# Side-chain swaps in a minibinder against an AcrR family regulator

The target was an AcrR family transcriptional regulator from the Bacteroidota/Chlorobiota group, possibly a single domain of the protein. Its site comprised several helices and an adjoining loop, which faced the second and third helices of a 71-residue minibinder.

Target sequence: MPKDETQEKEPRERILEAAATLFSTKGYAAVGVREIAELANVNVAMISYYFSGKAGILKEIVLRYFDSIKAIYDKVLAENYPPETKLRKIVDELVELMKNKTIFCKVAITEMPFDLPEFADFKAEVARRHVEYIKLGLKVFEIFPENQKFSSIITPAALSLIFSHFLFYPIIPKVWQIEIDDEYYDLYSKTISTLLLDGLNGVMKQFINNKIEDGK

Starting binder sequence: SDLEGLSFEELMERLAEAVEEALSNADSPGEKGFVLFRQFMMLARGRLTKSQVRSMISYFRELAKVLKEEN

A model of the two together, with the target as the first chain:
Amino acid sequence: MPKDETQEKEPRERILEAAATLFSTKGYAAVGVREIAELANVNVAMISYYFSGKAGILKEIVLRYFDSIKAIYDKVLAENYPPETKLRKIVDELVELMKNKTIFCKVAITEMPFDLPEFADFKAEVARRHVEYIKLGLKVFEIFPENQKFSSIITPAALSLIFSHFLFYPIIPKVWQIEIDDEYYDLYSKTISTLLLDGLNGVMKQFINNKIEDGK
Amino acid sequence: SDLEGLSFEELMERLAEAVEEALSNADSPGEKGFVLFRQFMMLARGRLTKSQVRSMISYFRELAKVLKEEN
Repeated sequence: MPKDETQEKEPRERILEAAATLFSTKGYAAVGVREIAELANVNVAMISYYFSGKAGILKEIVLRYFDSIKAIYDKVLAENYPPETKLRKIVDELVELMKNKTIFCKVAITEMPFDLPEFADFKAEVARRHVEYIKLGLKVFEIFPENQKFSSIITPAALSLIFSHFLFYPIIPKVWQIEIDDEYYDLYSKTISTLLLDGLNGVMKQFINNKIEDGK
Repeated sequence: SDLEGLSFEELMERLAEAVEEALSNADSPGEKGFVLFRQFMMLARGRLTKSQVRSMISYFRELAKVLKEEN
């Protein structure tokens, strides 16, 4: 069977993919269920059958994103790796997720309209997952100095290095005339891990040198 | 909701209050850094409409609540 016919055998997945594409380009509010059905090549009634309308589709996209993030943390933190190895592995796995699920990740991170009534019961789950993943991420930074000024600098810097990609990736190919392909993401992962690890090691050395009273 | 009918300026004031509450409920510099990073990511998307500001307010209110419960 052709690959397209195999994918058409799973209408639920076609609906998710079509909706993610439309949400990522037009925003949640501007997308109609008939548009989703047309792009997914399904009858519009199947959206109600598999989901509770477009809100149910977005909730599923967000939940799959969180499950993927949890799986990454569970996998790496279950092993007794040295702290620098944990950081590298988590960054590599997050970049791999972004590469393989770019549109889903973008939608999950940027497109949920928290104020709408259809998300009233769901937004607490989203906030709880965010706090959980902050706390898990902070374990990675336990190898760094306890200092409020340092923490106030490095936490938003590290998050920006990893996640600001979703702001920039739509324009990078146009501005730099490149493809965002497997080679790009391999370089991205190595570059981000190196900046974090070597840069933080350099900062750590400066803290140690400055705290030595005799200046040696 | 209490955000219906507010001017853009009033909504921005409510956003500032929601962010401040989330920050006050964050126990660690790391949690505070995340709150500020989320605000940055939402603002950096560009043009702000009233609906986007209402969405941001709703998010930070929920984040403040969860931080208070977890800390």

All structures were modelled, and every binding outcome is a prediction from those models, not a measurement. Each mutant was built on and compared with the baseline, the best design up to that point. Residues numbered above 100 belong to the target, and the rest to the binder unless stated otherwise.

## E31L

E31, on helix 2, formed a salt bridge with the target's K135. The E31L mutant was predicted to be a stronger binder than the starting design and became the baseline. L31 lay against K135, while S51 and S55 gained hydrogen bonds to D115 and N71 lost its bond to K135. Covering the lysine's hydrocarbon stem may have been worth more than pairing with its charge.

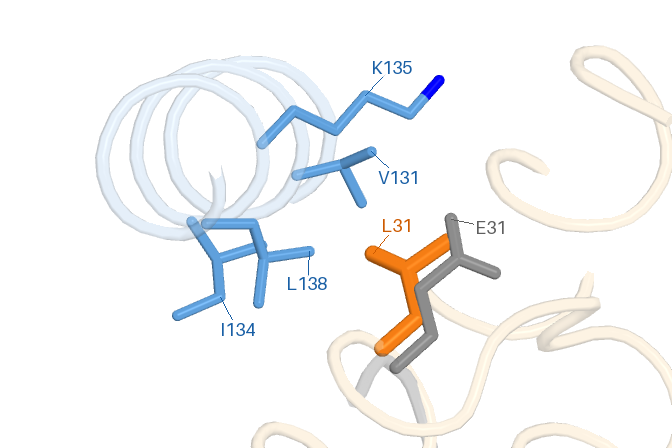
E31L near V131, I134, K135 and L138, with the old side chain in gray, the new one in orange and target residues in blue. Throughout, dashed lines are the polar contacts of just the one model drawn; a bond that most other predictions lack is treated as absent in the text.

## P29H

P29, also on helix 2, rested against Q148 and S151. P29H probably made no difference to predicted binding and was not kept. Histidine met the same residues, although S51 and S55 lost their bonds to D115. The larger ring apparently found nothing more to engage.

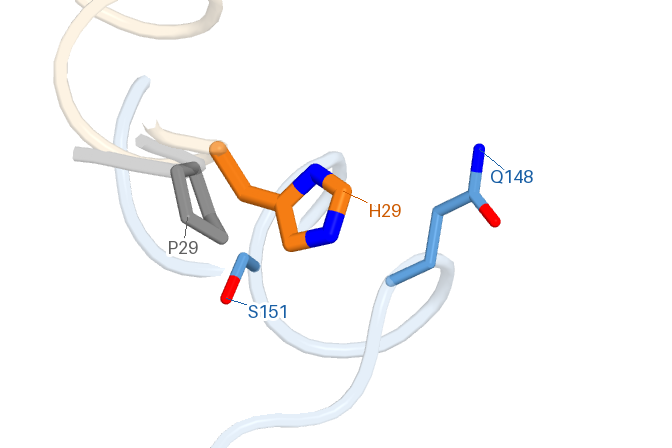
P29H beside the target's Q148 and S151.

## A44V+S55I+L63F

A44 on helix 2 touched L167. On helix 3, S55 hydrogen-bonded to the target's M112–D115 loop, and L63 grazed A127 and V131. With all three swapped, the binder ended up binding far worse in the prediction, and the baseline stood. The complex could not be modelled reliably, so the new contacts were unknown. Losing the serine hydroxyl or crowding the interface with larger side chains could have been responsible.

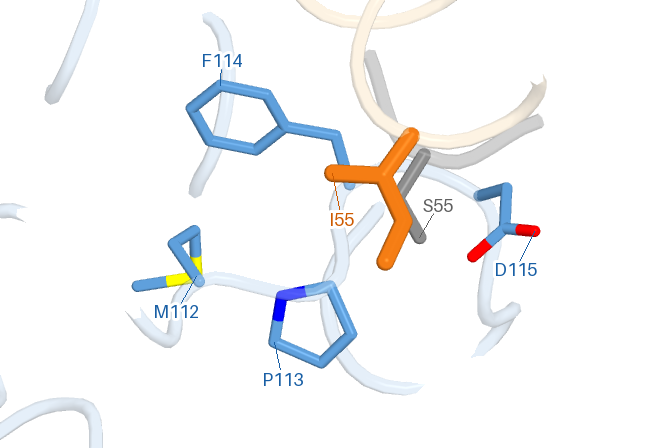
S55I and the target's M112, P113, F114 and D115.

## R38M+R45S

R38 and R45, on helix 2, hydrogen-bonded to the backbone of I109 and T110, respectively. The effect of R38M+R45S on predicted binding was to improve it, and both swaps entered the baseline. Both bonds disappeared, leaving M38 in marginal contact with H130 and S45 against T110. The contacts did not explain the gain, though long, charged arginines can be costly to immobilize and strip of water.

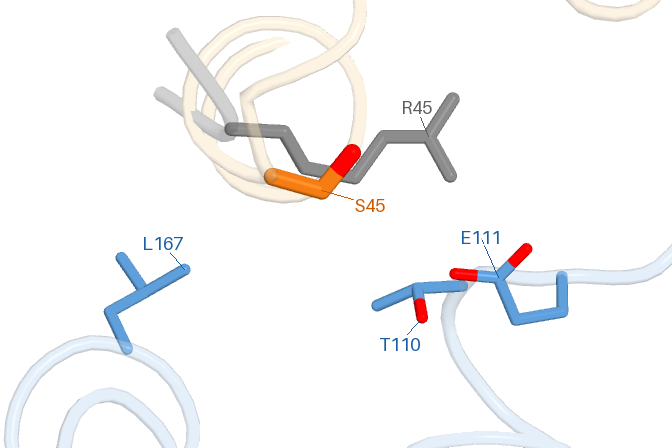
R45S near the target's T110, E111 and L167.

## P29L+G30F+M41W

Along helix 2, P29 met Q148 and S151, G30 only just reached L138 and T155, and M41 lay against L167. With these three swaps, binding was expected to decrease, and the mutant was dropped. L29 kept proline's partners, and F30 reached I134, L138, F141 and T155. W41 touched I109, T110, F163 and L167 and bonded to the I109 backbone, while F40 lost L167. The added rings may have strained the fit despite their wider contact.

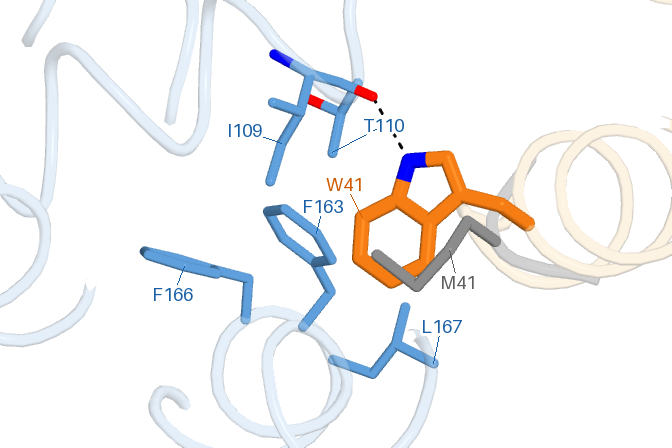
M41W among the target's I109, T110, F163, F166 and L167.

## F34Y+F37L

In the middle of helix 2, F34 sat against H130 and I134, and F37 against L159, S160 and F163. The F34Y+F37L mutant was a far weaker predicted binder than the baseline and was discarded. Y34 added a hydrogen bond to H130, and L37 no longer reached S160. Leucine may have underfilled this largely hydrophobic patch, or the tyrosine hydroxyl may have been costly to bury.

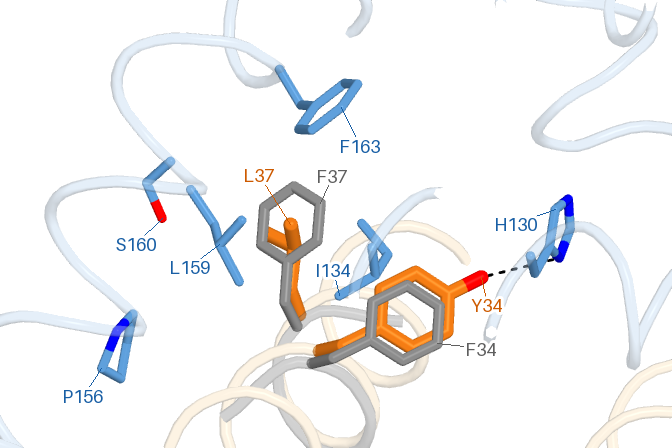
F34Y and F37L with the target's H130, I134, P156, L159, S160 and F163.

## M41K+R47D+E70Q

M41 touched L167, the loop residue R47 had no lasting contact with the target, and E70 on helix 3 brushed V131 and K135. M41K+R47D+E70Q probably left predicted binding unchanged and was not retained. K41 left L167 for I109, bonding to its backbone, D47 stayed clear of the target, and Q70 hydrogen-bonded to K135. The swaps may have been individually neutral or may have offset one another.

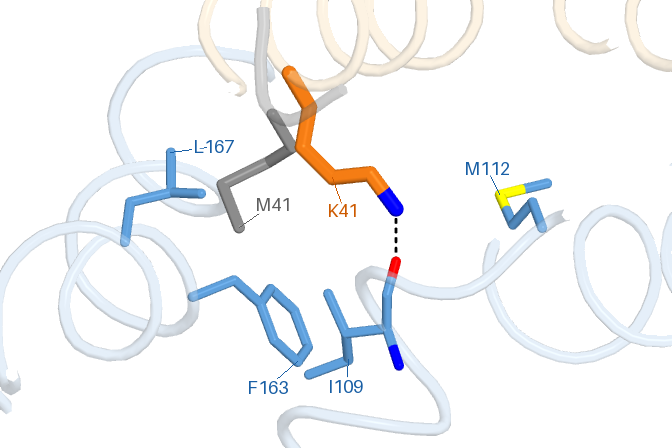
M41K near the target's I109, M112, F163 and L167.

## Q39E

Q39, on helix 2, made no persistent contact with the target. With Q39E, the binder was predicted to bind about as well as before, and the baseline was unchanged. E39 also stayed out of the interface, which probably explained why the added charge mattered little.

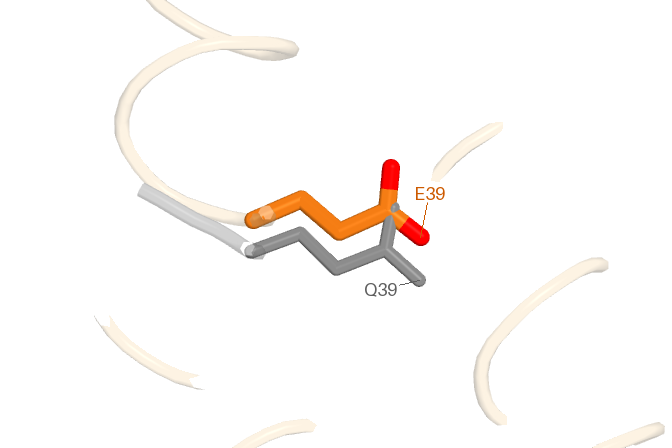
Q39E, with no target residue close enough to be drawn.

## D2E+F40Q+E70Q

D2, in the N-terminal loop, lay off the interface, F40 on helix 2 touched L167, and E70 was loosely in contact with V131 and K135. Together, these swaps improved predicted binding, and all three were carried forward. Neither E2 nor Q40 engaged the target, while Q70 again hydrogen-bonded to K135. That bond was a plausible contributor, but no swap was tested alone.

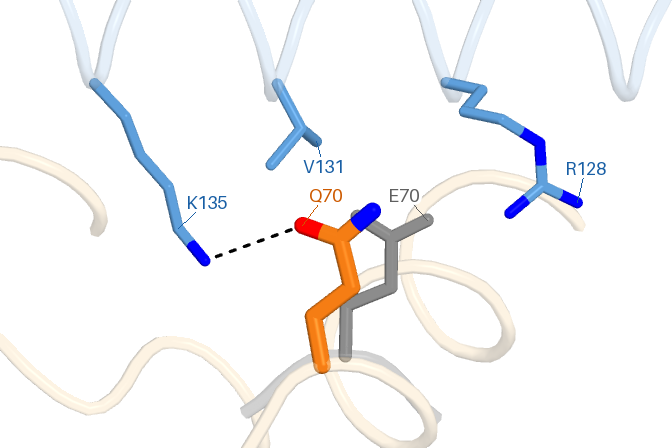
E70Q beside the target's R128, V131 and K135.

## S1D+M41K+S51A

S1, at the N-terminus, made no regular target contact, M41 lay against L167, and S51 on helix 3 skimmed D115. Binding of this mutant was expected to fall below the baseline, so it was set aside. D1 and A51 changed little locally, but K41 again traded L167 for I109, and S55 lost its bond to the D115 backbone. If lysine suited this hydrophobic spot poorly, its cost could have masked a gain from E70Q in the earlier M41K mutant.

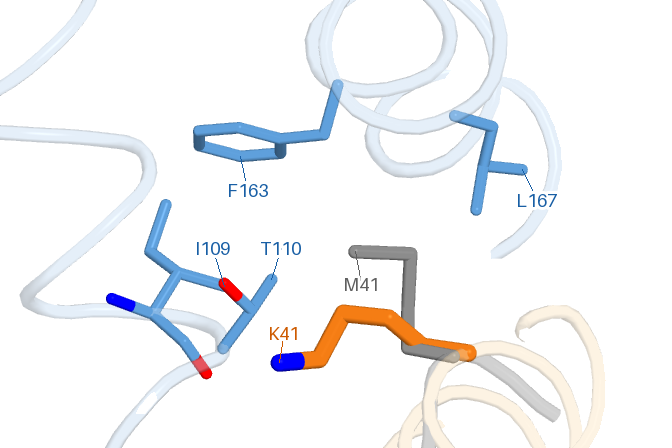
M41K with the target's I109, T110, F163 and L167.

## S58G+V66F

On helix 3, S58 lay against F114 and hydrogen-bonded to its backbone and to K123, while V66 met A127, R128 and V131. The S58G+V66F mutant was predicted to be a weaker binder and was not adopted. G58 retained only faint contact with K123, and both F66 and E62 lost A127. Glycine removed the bonding hydroxyl and tends to destabilize helices, and phenylalanine may have been too large to settle against A127.

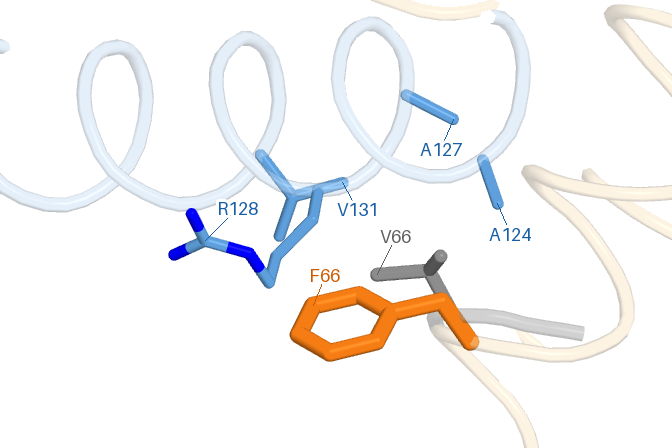
V66F near the target's A124, A127, R128 and V131.

## F34Y+F37I+Y59I

F34 contacted H130 and I134, and F37 contacted L159, S160 and F163. Y59, on helix 3, lay against F114, A127 and H130 and hydrogen-bonded to the histidine. F34Y+F37I+Y59I probably impaired predicted binding severely, and the baseline stayed. Y34 again bonded to H130, but I37 touched only P156, and I59 lost H130 while picking up K123 and V126. The smaller, branched side chains likely could not replace the aromatic rings, although F34Y was common to both unfavorable mutants at positions 34 and 37.

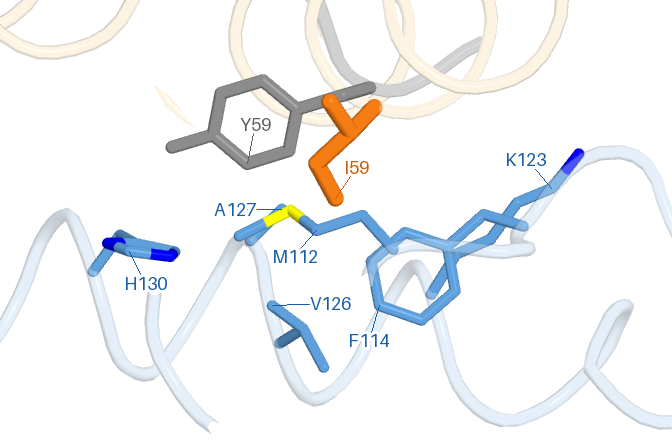
Y59I among the target's M112, F114, K123, V126, A127 and H130.

## L31D

In this baseline, L31 rested against both K135 and L138. With L31D, the binder ended up with far worse predicted binding, and leucine was kept. D31 formed a salt bridge with K135 but lost L138. Leucine had now outperformed both acidic residues, suggesting that nonpolar contact mattered more here than charge pairing.

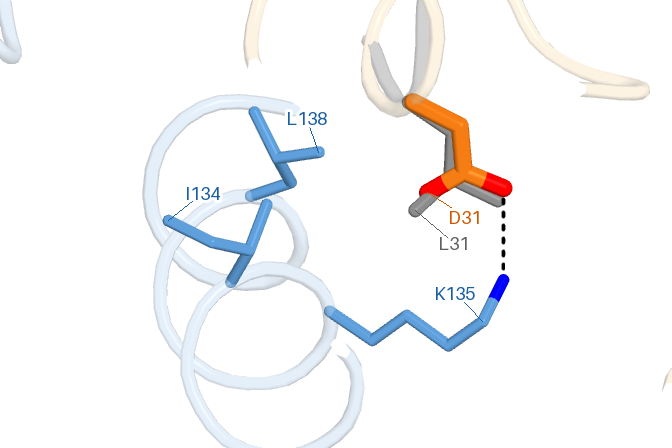
L31D beside the target's I134, K135 and L138.

## L67F

L67, near the end of helix 3, touched V131. L67F did essentially nothing to predicted binding and was not carried forward. F67 still met V131, while L63 gained contact with A127 and Y59 and E62 lost it. The position seemed to accept either hydrophobic side chain.

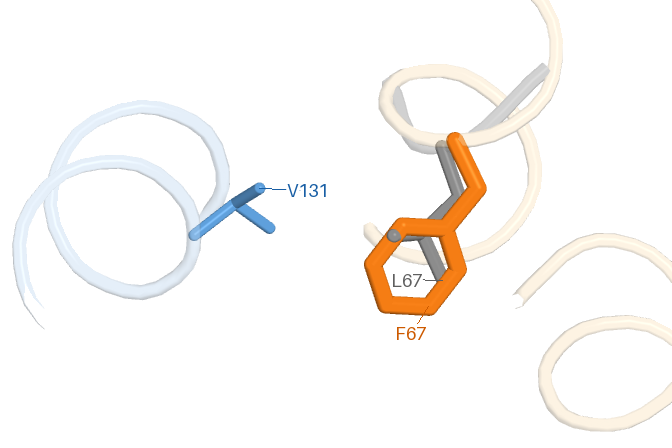
L67F next to the target's V131.

## M41L+S45Y+E62Q

M41 lay against L167, S45 only grazed it, and E62 on helix 3 ran along K123, A124 and A127. With these swaps, binding was expected to drop sharply, and the baseline was retained. L41 moved from L167 to I109, Y45 touched T110 and bonded to the L167 backbone, and Q62 kept glutamate's contacts. Possible causes included the lost methionine contact, crowding by tyrosine and the removal of a negative charge near K123.

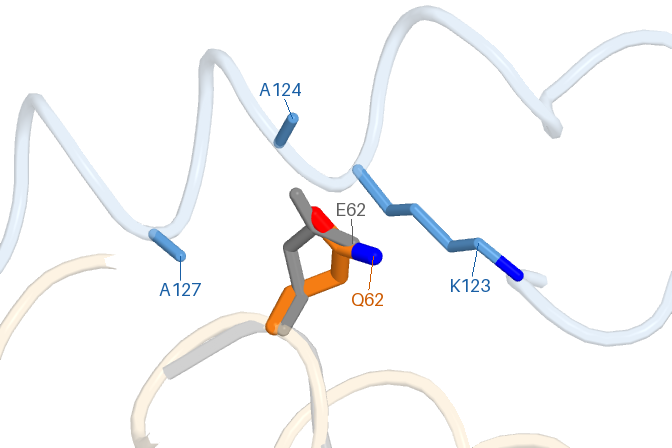
E62Q near the target's K123, A124 and A127.

## S55V

S55 sat against P113 and F114 and hydrogen-bonded to the backbone of F114 and D115. The S55V mutant was a far weaker predicted binder and was rejected. V55 touched P113 and D115 but made no hydrogen bonds. This single swap suggested that the target loop needed a small polar partner, consistent with the earlier mutant containing S55I.

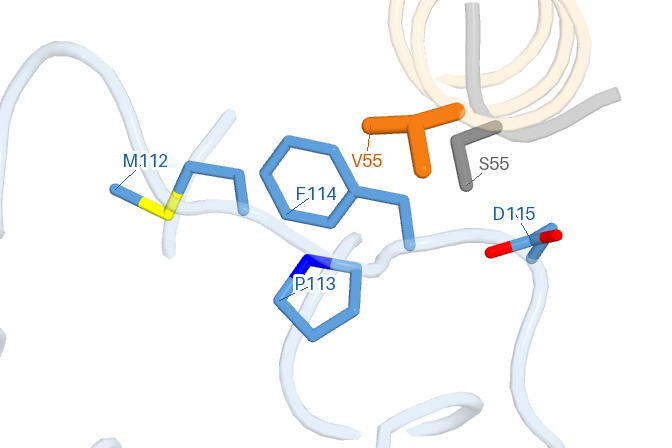
S55V against the target's M112, P113, F114 and D115.

## P29Q+M38L+E62H

P29 touched S151, M38 lightly met M112 and H130, and E62 lay along K123, A124 and A127. P29Q+M38L+E62H probably reduced predicted binding greatly, and the baseline stood. Q29 added Q148, L38 grazed I109 and H130, H62 lost A127, and R47 reached the target's G27. These modest shifts did not explain so large a loss, although both mutants lacking the acid at position 62 fared badly.

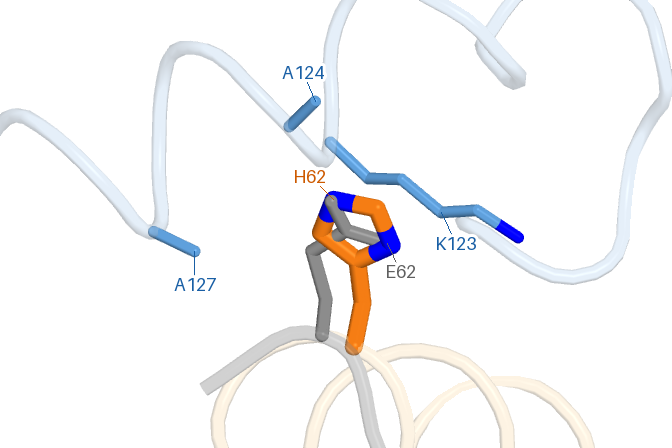
E62H beside the target's K123, A124 and A127.

## Final design and what the target favors

The best design overall carried D2E+E31L+R38M+F40Q+R45S+E70Q. It was predicted to bind far better than the starting design, and its interface was modelled with confidence.

Final binder sequence: SELEGLSFEELMERLAEAVEEALSNADSPGLKGFVLFMQQMMLASGRLTKSQVRSMISYFRELAKVLKEQN

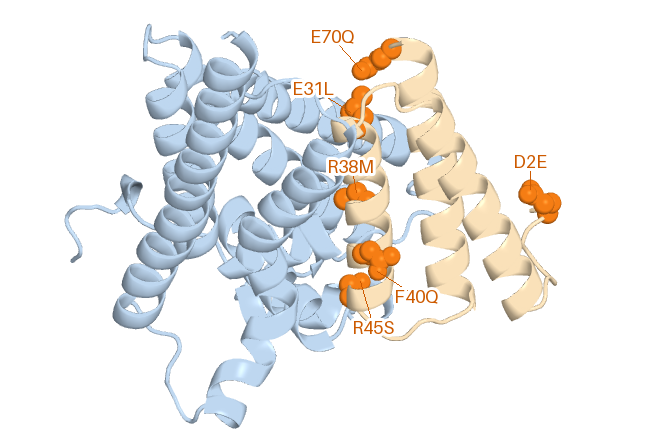
The final complex, with the target in pale blue, the binder in pale orange and side chains that differ from the start as orange spheres.

On helix 2, the predictions favored a hydrophobic face: leucine at 31 against K135 and L138, phenylalanine at 34 against H130 and I134, phenylalanine at 37 against L159, S160 and F163, and methionine at 41 against L167. Methionine at 38 and serine at 45 were jointly preferred to arginines.

On helix 3, they favored serines at 55 and 58 to bond with the target loop's backbone, tyrosine at 59 against F114 and H130, and glutamate at 62 near K123. Valine at 66 and leucine or phenylalanine at 67 covered V131, and glutamine at 70 bonded to K135. Only positions 31 and 55 had their preferences established by single swaps, while histidine at 29 and glutamate at 39 were tolerated.

The predictions argued most clearly against an acid at 31 or a branched hydrophobic residue at 55. Combined swaps also cautioned against replacing the aromatic residues at 34, 37 and 59, removing the charge at 62, or adding large rings at 30, 41, 45 and 66. An extra contact or hydrogen bond did not by itself mean better predicted binding.